Substitutions in an antibody Fv modelled against a SecDF P1 head subdomain protein

The starting design is an antibody Fv set against an acidic face of a SecDF P1 head subdomain domain-containing protein from Pelagibacterium.

Target sequence: MRKIVFSLVLGLWASMGFATASAAETLVLDIEEAAMAVDGQTGRPVLDIRLEAGSAKTFGDLTVRHLSEVLDVVLDGKILTSPRVQSPILEGSLRITGDFSEAEVEAMAERIASGATFEVRTGTP

Starting design: VH: EVQLQESGPGLVKPGGSLSLSCAASGFTFSSTRMSWVRQTPERGLEWVAYIKPNGKAKYAPSTVKGRFTVSRDNAKNTLYLQMNSLTSEDTAVYYCAAGKKRSQHGLKYWGQGTLVTVSS VL: DIQMTQSPASLSASVGDRVTITCRASENISNFLAWYQQKPGKSPKLLVYNAYKLQEGVPSRFSGSGSGTDFSLTISSLQPEDFATYYCQHHFPGQITFGSGTKLEIK

The two are predicted to dock like this:
């Protein structure tokens, strides 16, 4: 079984579609592991996250339901990034990118390890 | 100053059981993932299990799953390993270990180790 | 399960030599890898975390490199106190696996 997929979620595009009401969802994610890494292609600090198995499944289902939609990634109530779901994320691995310093990413990982609430939100304009 | 101290050495016959403990001090035990690692000269270091602050545990899947149970008492800053159905393959030095921060992937803190001998 | 292949199993070198020890993972583990030094009768000592970050108090002659599947530990100028056994270890979600070790001996 191949599991060499870290993240396909890239794209900081905020595309505001025409107002078709979609159900807003908030999903709190249980994190198995989070750490700072350096992206091999960009050289930038990134936050790599592996979800607990239950959250990997529910998150995967959510990304299928919200394909092509914007997904807010939220840590302790603060939006870190709002990528568009380009494809389903079924393996439970996420790479959070943005304009972050190494120190900021390390702090995010430590906050997650210390029990901070990590969630994703859909249905935002 | 971080200190981890495993219970004293144990001698047990094949098929027997043994419980290890690890007393921790010098850090916030209740917020720290704790690990058990064992070692023999022939096999080197082998991960046994870890347990998260909330009590969720993971085990080395093919070696110890089903026979060993890791647990923790956050009020007493103590980590435990219950080992059942022991065989000679389980003879090793057992360490408790912990990382400094979860964002830093590595076991910074180690106990002195305790020898478990499974022998007739 | 992710397998770690560490090489060489043993290595003889002289004080002042540059040595490199390698570790290969069977799957991409990003930079979730650490290096340890262990001397006889002692607990392992963390040298490198996150593949390339040097633990505080570790001499700068040690360096780690790599990401994905191929990793190395380099000692740029070997000192008498560096003769020990070295282990790599991944901490990829769901498991921890150690390499089989590299014993570094004085020539």
């Amino acid at each position: 079984m191949r599991k060499i997929v870290f993240s396909l979620v890239l794209g900081l595009w905020a595309s505001m579609g025409f107002a078709t009401a979609s159900a807003a969802e908030t999903l709190v994610l249980d994190i198995e592991e989070a750490a700072m890494a350096v992206d091999g292609q960009t050289g930038r600090p990134v936050l790599d996250i592996r979800l607990e198995a239950g959250s990997a499944k529910t998150f995967g289902d959510l990304t299928v339901r919200h394909l092509s939609e914007v997904l807010d990634v939220v840590l302790d109530g603060k939006i870190l990034t709002s990528p568009r779901v380009q494809s389903p994320i079924l393996e439970g691995s996420l790479r959070i990118t943005g304009d972050f310093s190494e120190a900021e990413v390390e702090a995010m990982a430590e906050r997650i390890a210390s029990g901070a609430t990590f969630e994703v939100r859909t249905g935002t304009p | 100053e971080v200190q981890l101290q495993e219970s004293g050495p144990g001698l047990v016959k094949p098929g027997g059981s043994l419980s290890l403990s690890c007393a921790a001090s010098g850090f916030t035990f209740s917020s720290t993932r704790m690990s058990w690692v064992r070692q023999t000269p022939e096999r080197g270091l082998e991960w046994v299990a870890y347990i998260k602050p909330n009590g969720k545990a993971k085990y080395a899947p093919s070696t110890v799953k089903g026979r060993f149970t890791v647990s923790r008492d956050n009020a007493k800053n103590t980590l435990y390993l219950q080992m059942n159905s022991l065989t000679s393959e389980d003879t090793a030095v057992y360490y408790c270990a912990a990382g400094k921060k979860r964002s830093q992937h590595g076991l910074k803190y180690w106990g002195q180790g305790t020898l478990v001998t499974v022998s007739s | 399960d992710i397998q770690m292949t560490q090489s060489p199993a043993s290595l003889s070198a002289s004080v002042g030599d540059r040595v490199t020890i390698t570790c290969r993972a069977s799957e991409n583990i990003s930079n979730f890898l650490a290096w340890y030094q262990q001397k006889p009768g002692k607990s392992p000592k963390l040298l490198v975390y996150n593949a390339y970050k040097l633990q505080e108090g570790v001499p700068s002659r040690f360096s780690g490199s790599g990401s994905g599947t191929d990793f190395s530990l380099t000692i740029s100028s070997l000192q008498p106190e560096d003769f020990a056994t070295y282990y790599c270890q991944h901490h990829f979600p769901g498991q921890i696996t150690f390499g089989s070790g590299t014993k570094l001996e004085i020539k």

All structures and binding outcomes here are computed predictions, not measurements. Numbering is sequential along each chain; binder residues are marked VH or VL, and unmarked residues are the target's.

VH R33, Y50 and K52 gather around target E32, E33 and E52, while CDR-H3 reaches the helix bearing A109, E110 and A113. VL lies along the strand residues A35 to V38, D48 and R50, and VL K53 forms salt bridges with E102 and E106. This design is the first running best.

Mutant 1. VL I29->T changes a CDR-L1 residue with no steady target contact. In simulations of the complex, the mutant is predicted to bind far less favorably than the running best. No reliable pose emerges, and direct contacts do not explain the loss. The isoleucine may support the loop from within, which a smaller, polar threonine would do poorly.

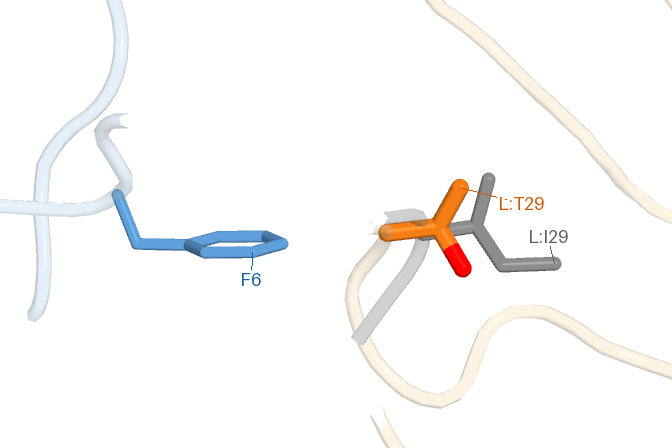
VL I29->T laid onto the earlier design's pose near target F6, with the old side chain gray, the new one orange and target residues blue. Only one of the repeated predictions is pictured each time, with dashes for its possible hydrogen bonds; the text goes by what most predictions agree on, which may be fewer bonds.

Mutant 2. VL I29->M + N31->W + P93->D spans CDR-L1 and CDR-L3. VL I29 has no steady partner, VL N31 hydrogen-bonds to the M36 backbone and touches A37, and VL P93 rests against E32, E33 and R50. The predicted hold on the target is much looser, and the model cannot place the binder with confidence. A bulky tryptophan or an aspartate near glutamates could be responsible, but the three substitutions cannot be separated.

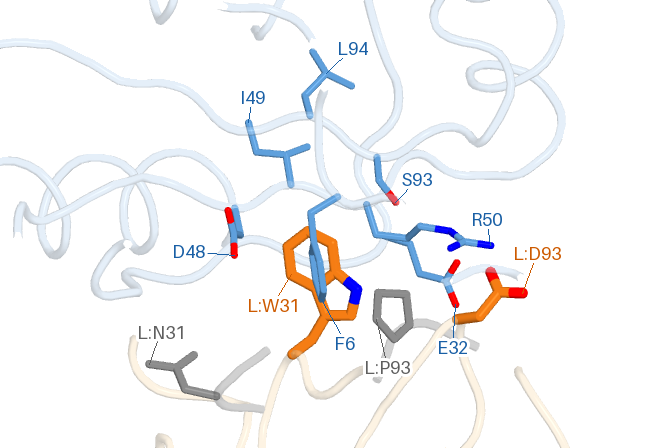
VL N31->W + P93->D laid onto the earlier design's pose, with target F6, E32, D48, I49 and R50 among the residues drawn.

Mutant 3. VL S30->F replaces a CDR-L1 serine that hydrogen-bonds to target D48. The mutant is expected to lose much of its affinity. Its pose is uncertain; phenylalanine cannot make that bond and may be too large for the site.

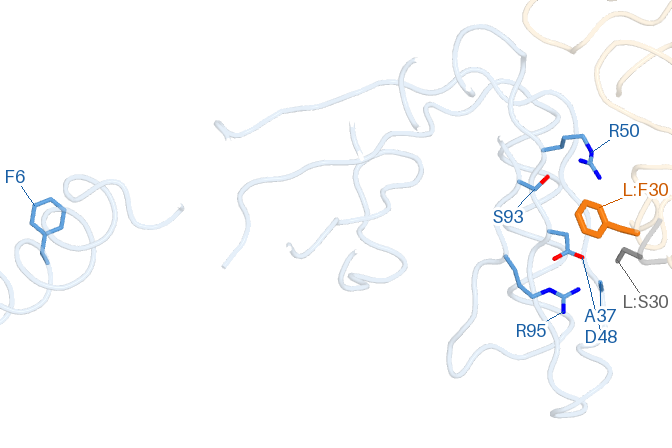
VL S30->F, with target A37, D48, R50 and R95 among the residues drawn.

Mutant 4. VL E27->D shortens a CDR-L1 side chain that has no lasting contact with the target. The mutant is predicted to perform on par with the running best and is not retained. The aspartate also finds no partner, and VL P93 loses contact with E33. Keeping the charge at a noncontacting position probably disturbs little.

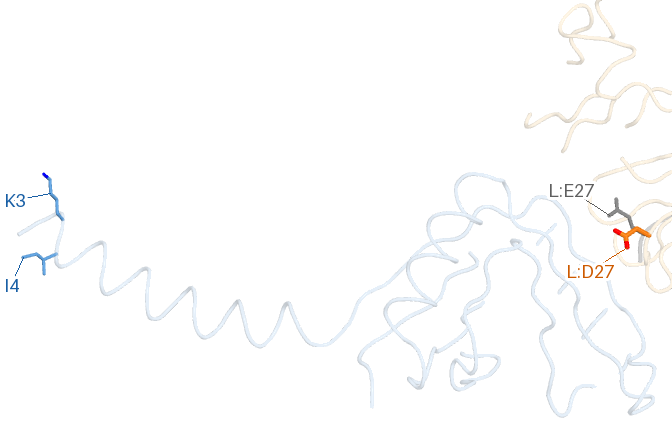
VL E27->D with target K3 and I4.

Mutant 5. VH K101->R + R102->V + VL F32->Y alters CDR-H3 and CDR-L1. VH K101 lies against E110, and VL F32 against A35. VH R102 forms a salt bridge with E33, hydrogen-bonds to the E32 backbone, touches A113 and bonds to E110 through its own backbone. The modelled complex is more favorable, and this mutant becomes the running best.

VH R101 now forms a salt bridge with E110. VH V102 gives up E32 and E33 but keeps the backbone bond and sits against E110 and A113. VL Y32 covers A35, A37 and D48 and hydrogen-bonds to D48, which VL S30 releases. Better pairing with these carboxylates may contribute, though this mutant alone cannot apportion the gain.

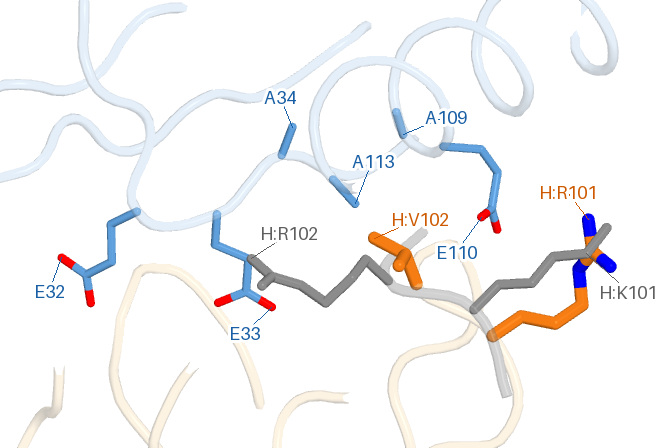
VH K101->R + R102->V with target E32, E33, A34, A109, E110 and A113.

Mutant 6. VL Y32->F removes the hydroxyl from the ring that spans A35, A37 and D48 and bonds to D48. The computed hold is looser. Phenylalanine keeps both alanine contacts but loses D48, and a new bond from the VL P93 backbone to R50 does not compensate. This isolated reversal suggests that the hydroxyl matters to the running best.

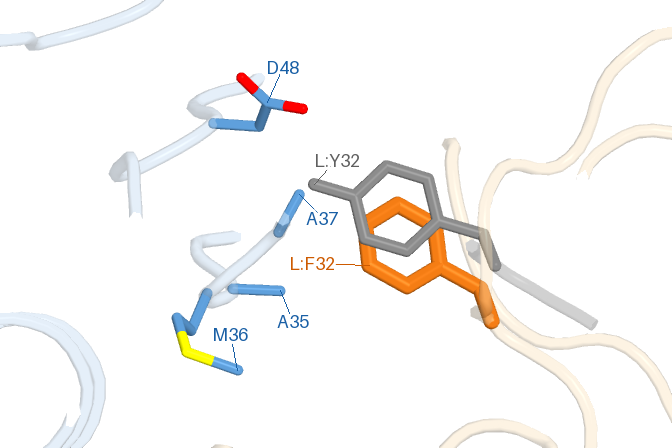
VL Y32->F with target A35, M36, A37 and D48.

Mutant 7. VL Y32->S exchanges the same tyrosine, with its alanine contacts and D48 bond, for a short alcohol. Affinity is predicted to fall. Serine makes no steady contact, so the ring is probably needed both to cover the alanines and to carry the hydroxyl to D48.

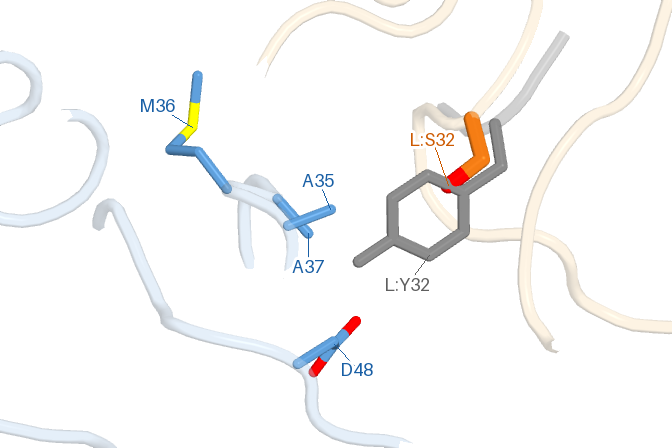
VL Y32->S with target A35, M36, A37 and D48.

Mutant 8. VH Y50->H replaces a CDR-H2 tyrosine that hydrogen-bonds to target E32. In the model, the mutant performs about as well as the running best, which stays unchanged. Histidine has no persistent partner, suggesting that this bond contributes little.

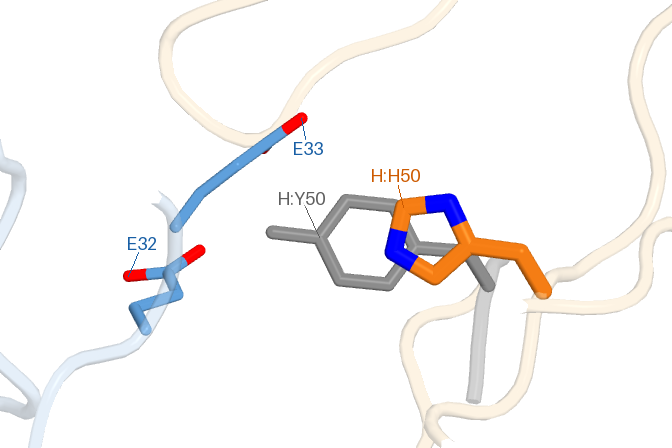
VH Y50->H with target E32 and E33.

Mutant 9. VL F92->L changes a CDR-L3 ring that, in the running best, lies across E33, A34, A35, D48 and I49. The mutant is predicted to bind less favorably. Leucine only grazes E33, although VL P93 gains contact there. Hydrophobicity alone seems insufficient without the broad ring to cover the strands.

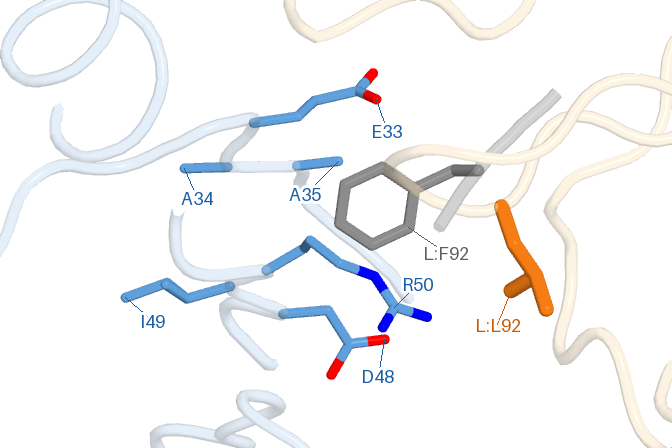
VL F92->L with target E33, A34, A35, D48, I49 and R50.

Mutant 10. VL F92->H places an imidazole over the same patch, from E33 to A35 and across to D48 and I49. The predicted grip loosens. Histidine merely brushes E33 and R50, and VL P93 again picks up E33. Together with leucine, this points to a need for a ring that is both large and nonpolar.

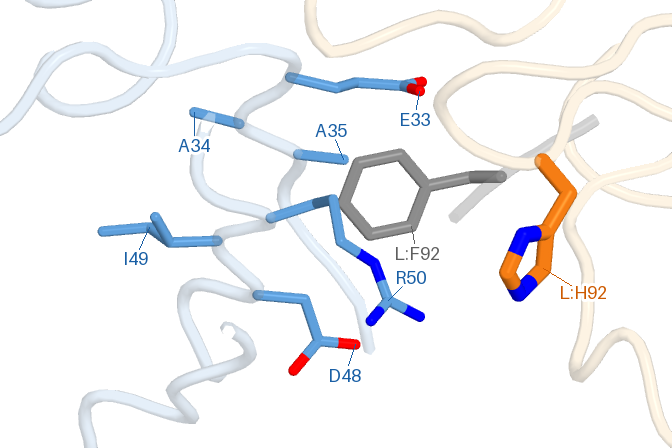
VL F92->H with target E33, A34, A35, D48, I49 and R50.

Mutant 11. VL S30->Y replaces a serine that now hydrogen-bonds to target R95. The mutant is expected to lose affinity. Tyrosine makes only glancing contact with R95, VL Y32 leaves A35, and the salt bridge from VL K53 to E106 disappears. The added bulk may shift the light chain.

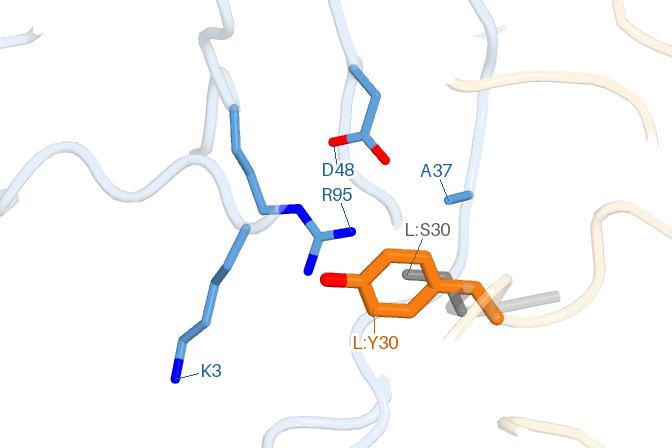
VL S30->Y with target K3, A37, D48 and R95.

Mutant 12. VH V102->D + S103->D + VL P93->V changes both CDR3 loops. VH V102 contacts E110 and A113, with a backbone bond to E110; VH S103 now touches E106, and VL P93 touches R50. The mutant is predicted to perform far worse, and no dependable pose is found. Repulsion between the aspartates and the helix glutamates is plausible, but no substitution is tested alone.

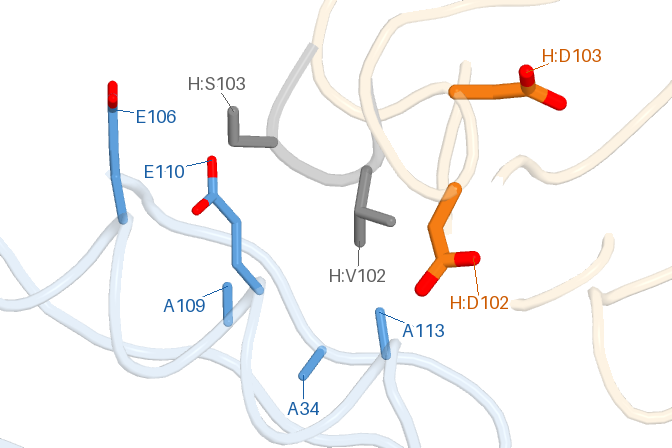
VH V102->D + S103->D with target A34, E106, A109, E110 and A113.

Mutant 13. VL S30->V swaps the serine bonded to R95 for a branched, nonpolar residue. Computed binding is less favorable than in the running best. Valine only skims A37 and R95, and VL K53 again loses E106. Phenylalanine, tyrosine and valine all fare worse here, suggesting a site suited to a small hydrogen-bonding side chain.

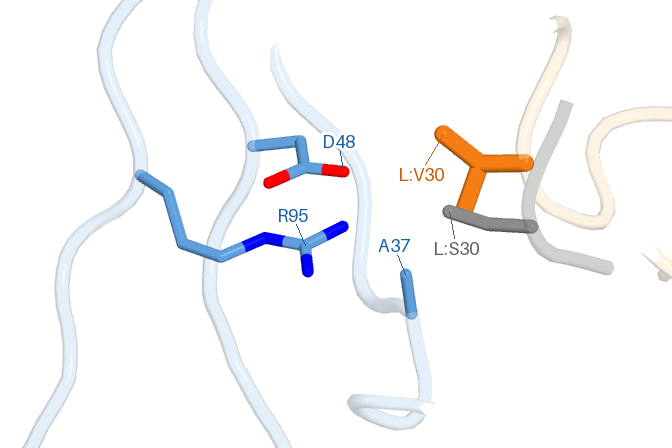
VL S30->V with target A37, D48 and R95.

Mutant 14. VH Y50->K puts a positive charge in place of the tyrosine bonded to E32. The modelled hold is neither tighter nor looser, and the substitution is not kept. Lysine forms a salt bridge with E33, while VL H91 loses its hydrogen bond to that residue. One interaction may simply replace another at a tolerant position.

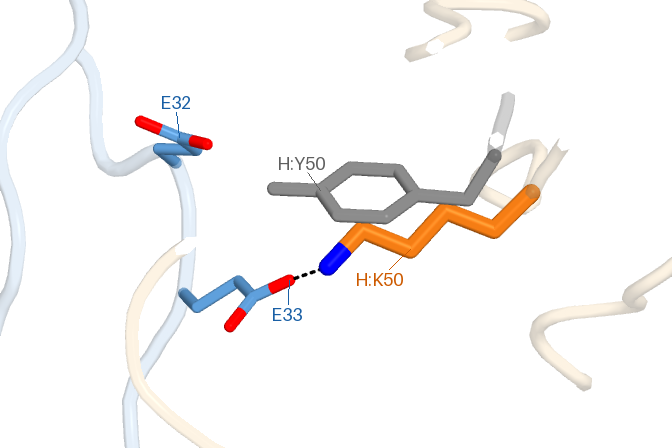
VH Y50->K with target E32 and E33.

Mutant 15. VH S103->A removes the hydroxyl from a CDR-H3 residue resting against E106. The mutant is predicted to gain affinity and becomes the running best. Alanine itself only brushes E33, but VH R101 gains a hydrogen bond to S114, and VH Q104 meets A35. VH V102 gains A109 while losing A113 and its backbone bond to E110. The benefit probably comes from the loop settling differently.

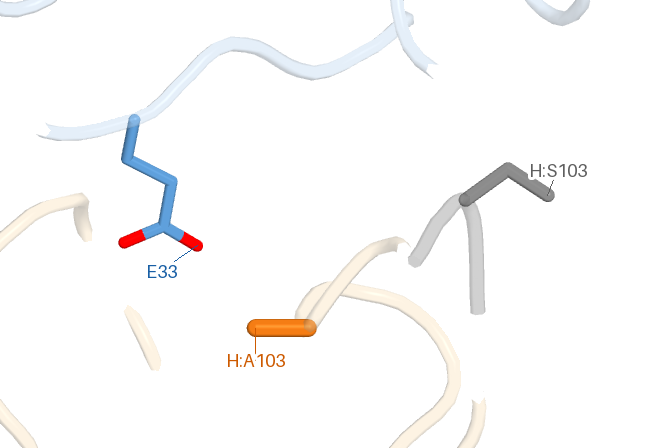
VH S103->A with target E33, the old binder laid onto the new pose.

Mutant 16. VL P93->F replaces a CDR-L3 proline lying against E33 and R50. The mutant is computed to outperform the running best and takes its place. Phenylalanine keeps those contacts, extends to D48 and bonds to R50 through its backbone. VH R33 adds packing against E33, VH Y50 bonds to E33, and VH V102 reaches A35. The larger ring likely fills more of the strand surface and helps seat VH.

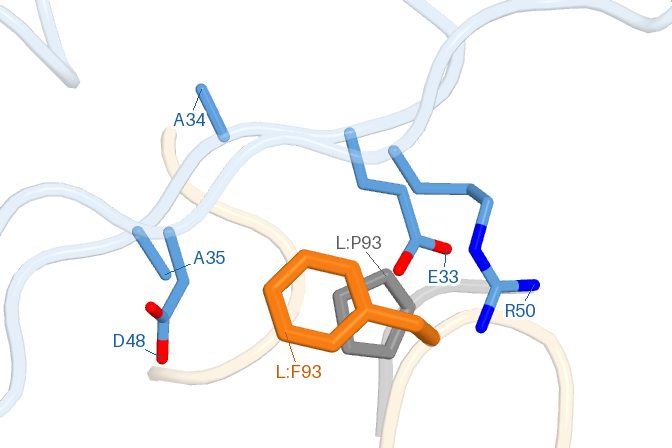
VL P93->F with target E33, A34, A35, D48 and R50.

The best design overall carries VH K101->R + R102->V + S103->A + VL F32->Y + P93->F. It is predicted to bind far better than the start, with moderate confidence in the modelled interface.

Final design: VH: EVQLQESGPGLVKPGGSLSLSCAASGFTFSSTRMSWVRQTPERGLEWVAYIKPNGKAKYAPSTVKGRFTVSRDNAKNTLYLQMNSLTSEDTAVYYCAAGKRVAQHGLKYWGQGTLVTVSS VL: DIQMTQSPASLSASVGDRVTITCRASENISNYLAWYQQKPGKSPKLLVYNAYKLQEGVPSRFSGSGSGTDFSLTISSLQPEDFATYYCQHHFFGQITFGSGTKLEIK

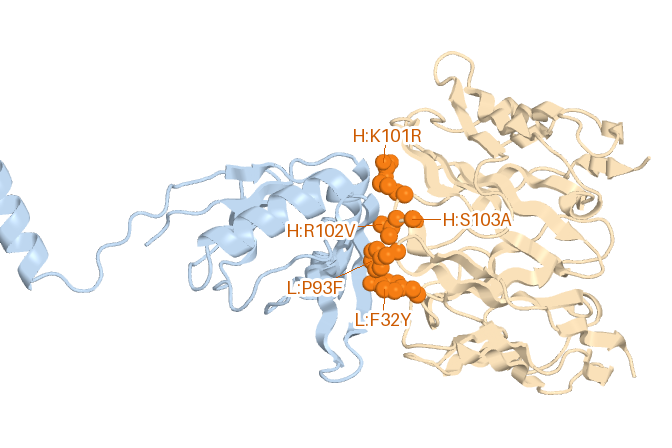
The whole final complex, with the target pale blue, the binder pale orange and side chains that differ from the start as orange spheres.

The predictions favor aromatic coverage of the target's strands: tyrosine at VL 32 to span A35 and A37 and bond to D48, phenylalanine at VL 93 against E33, D48 and R50, and phenylalanine at VL 92, although that ring is not among the final model's main contacts. Along the helix they favor alanine at VH 103, beside an arginine at VH 101 and a valine at VH 102 whose separate contributions are unknown. Basic residues meet the surrounding glutamates, with VH R33, K52 and K58 paired to E33, E52 and E32, and VL K53 to E102 and E106, though none of these is varied. VH 50 tolerates histidine or lysine, and VL 27 tolerates aspartate. The predictions disfavor threonine for VL I29, larger side chains at VL 30 and smaller ones at VL 32 or 92. On the weaker evidence of combined substitutions, they also argue against adding acidic residues opposite this already acidic face.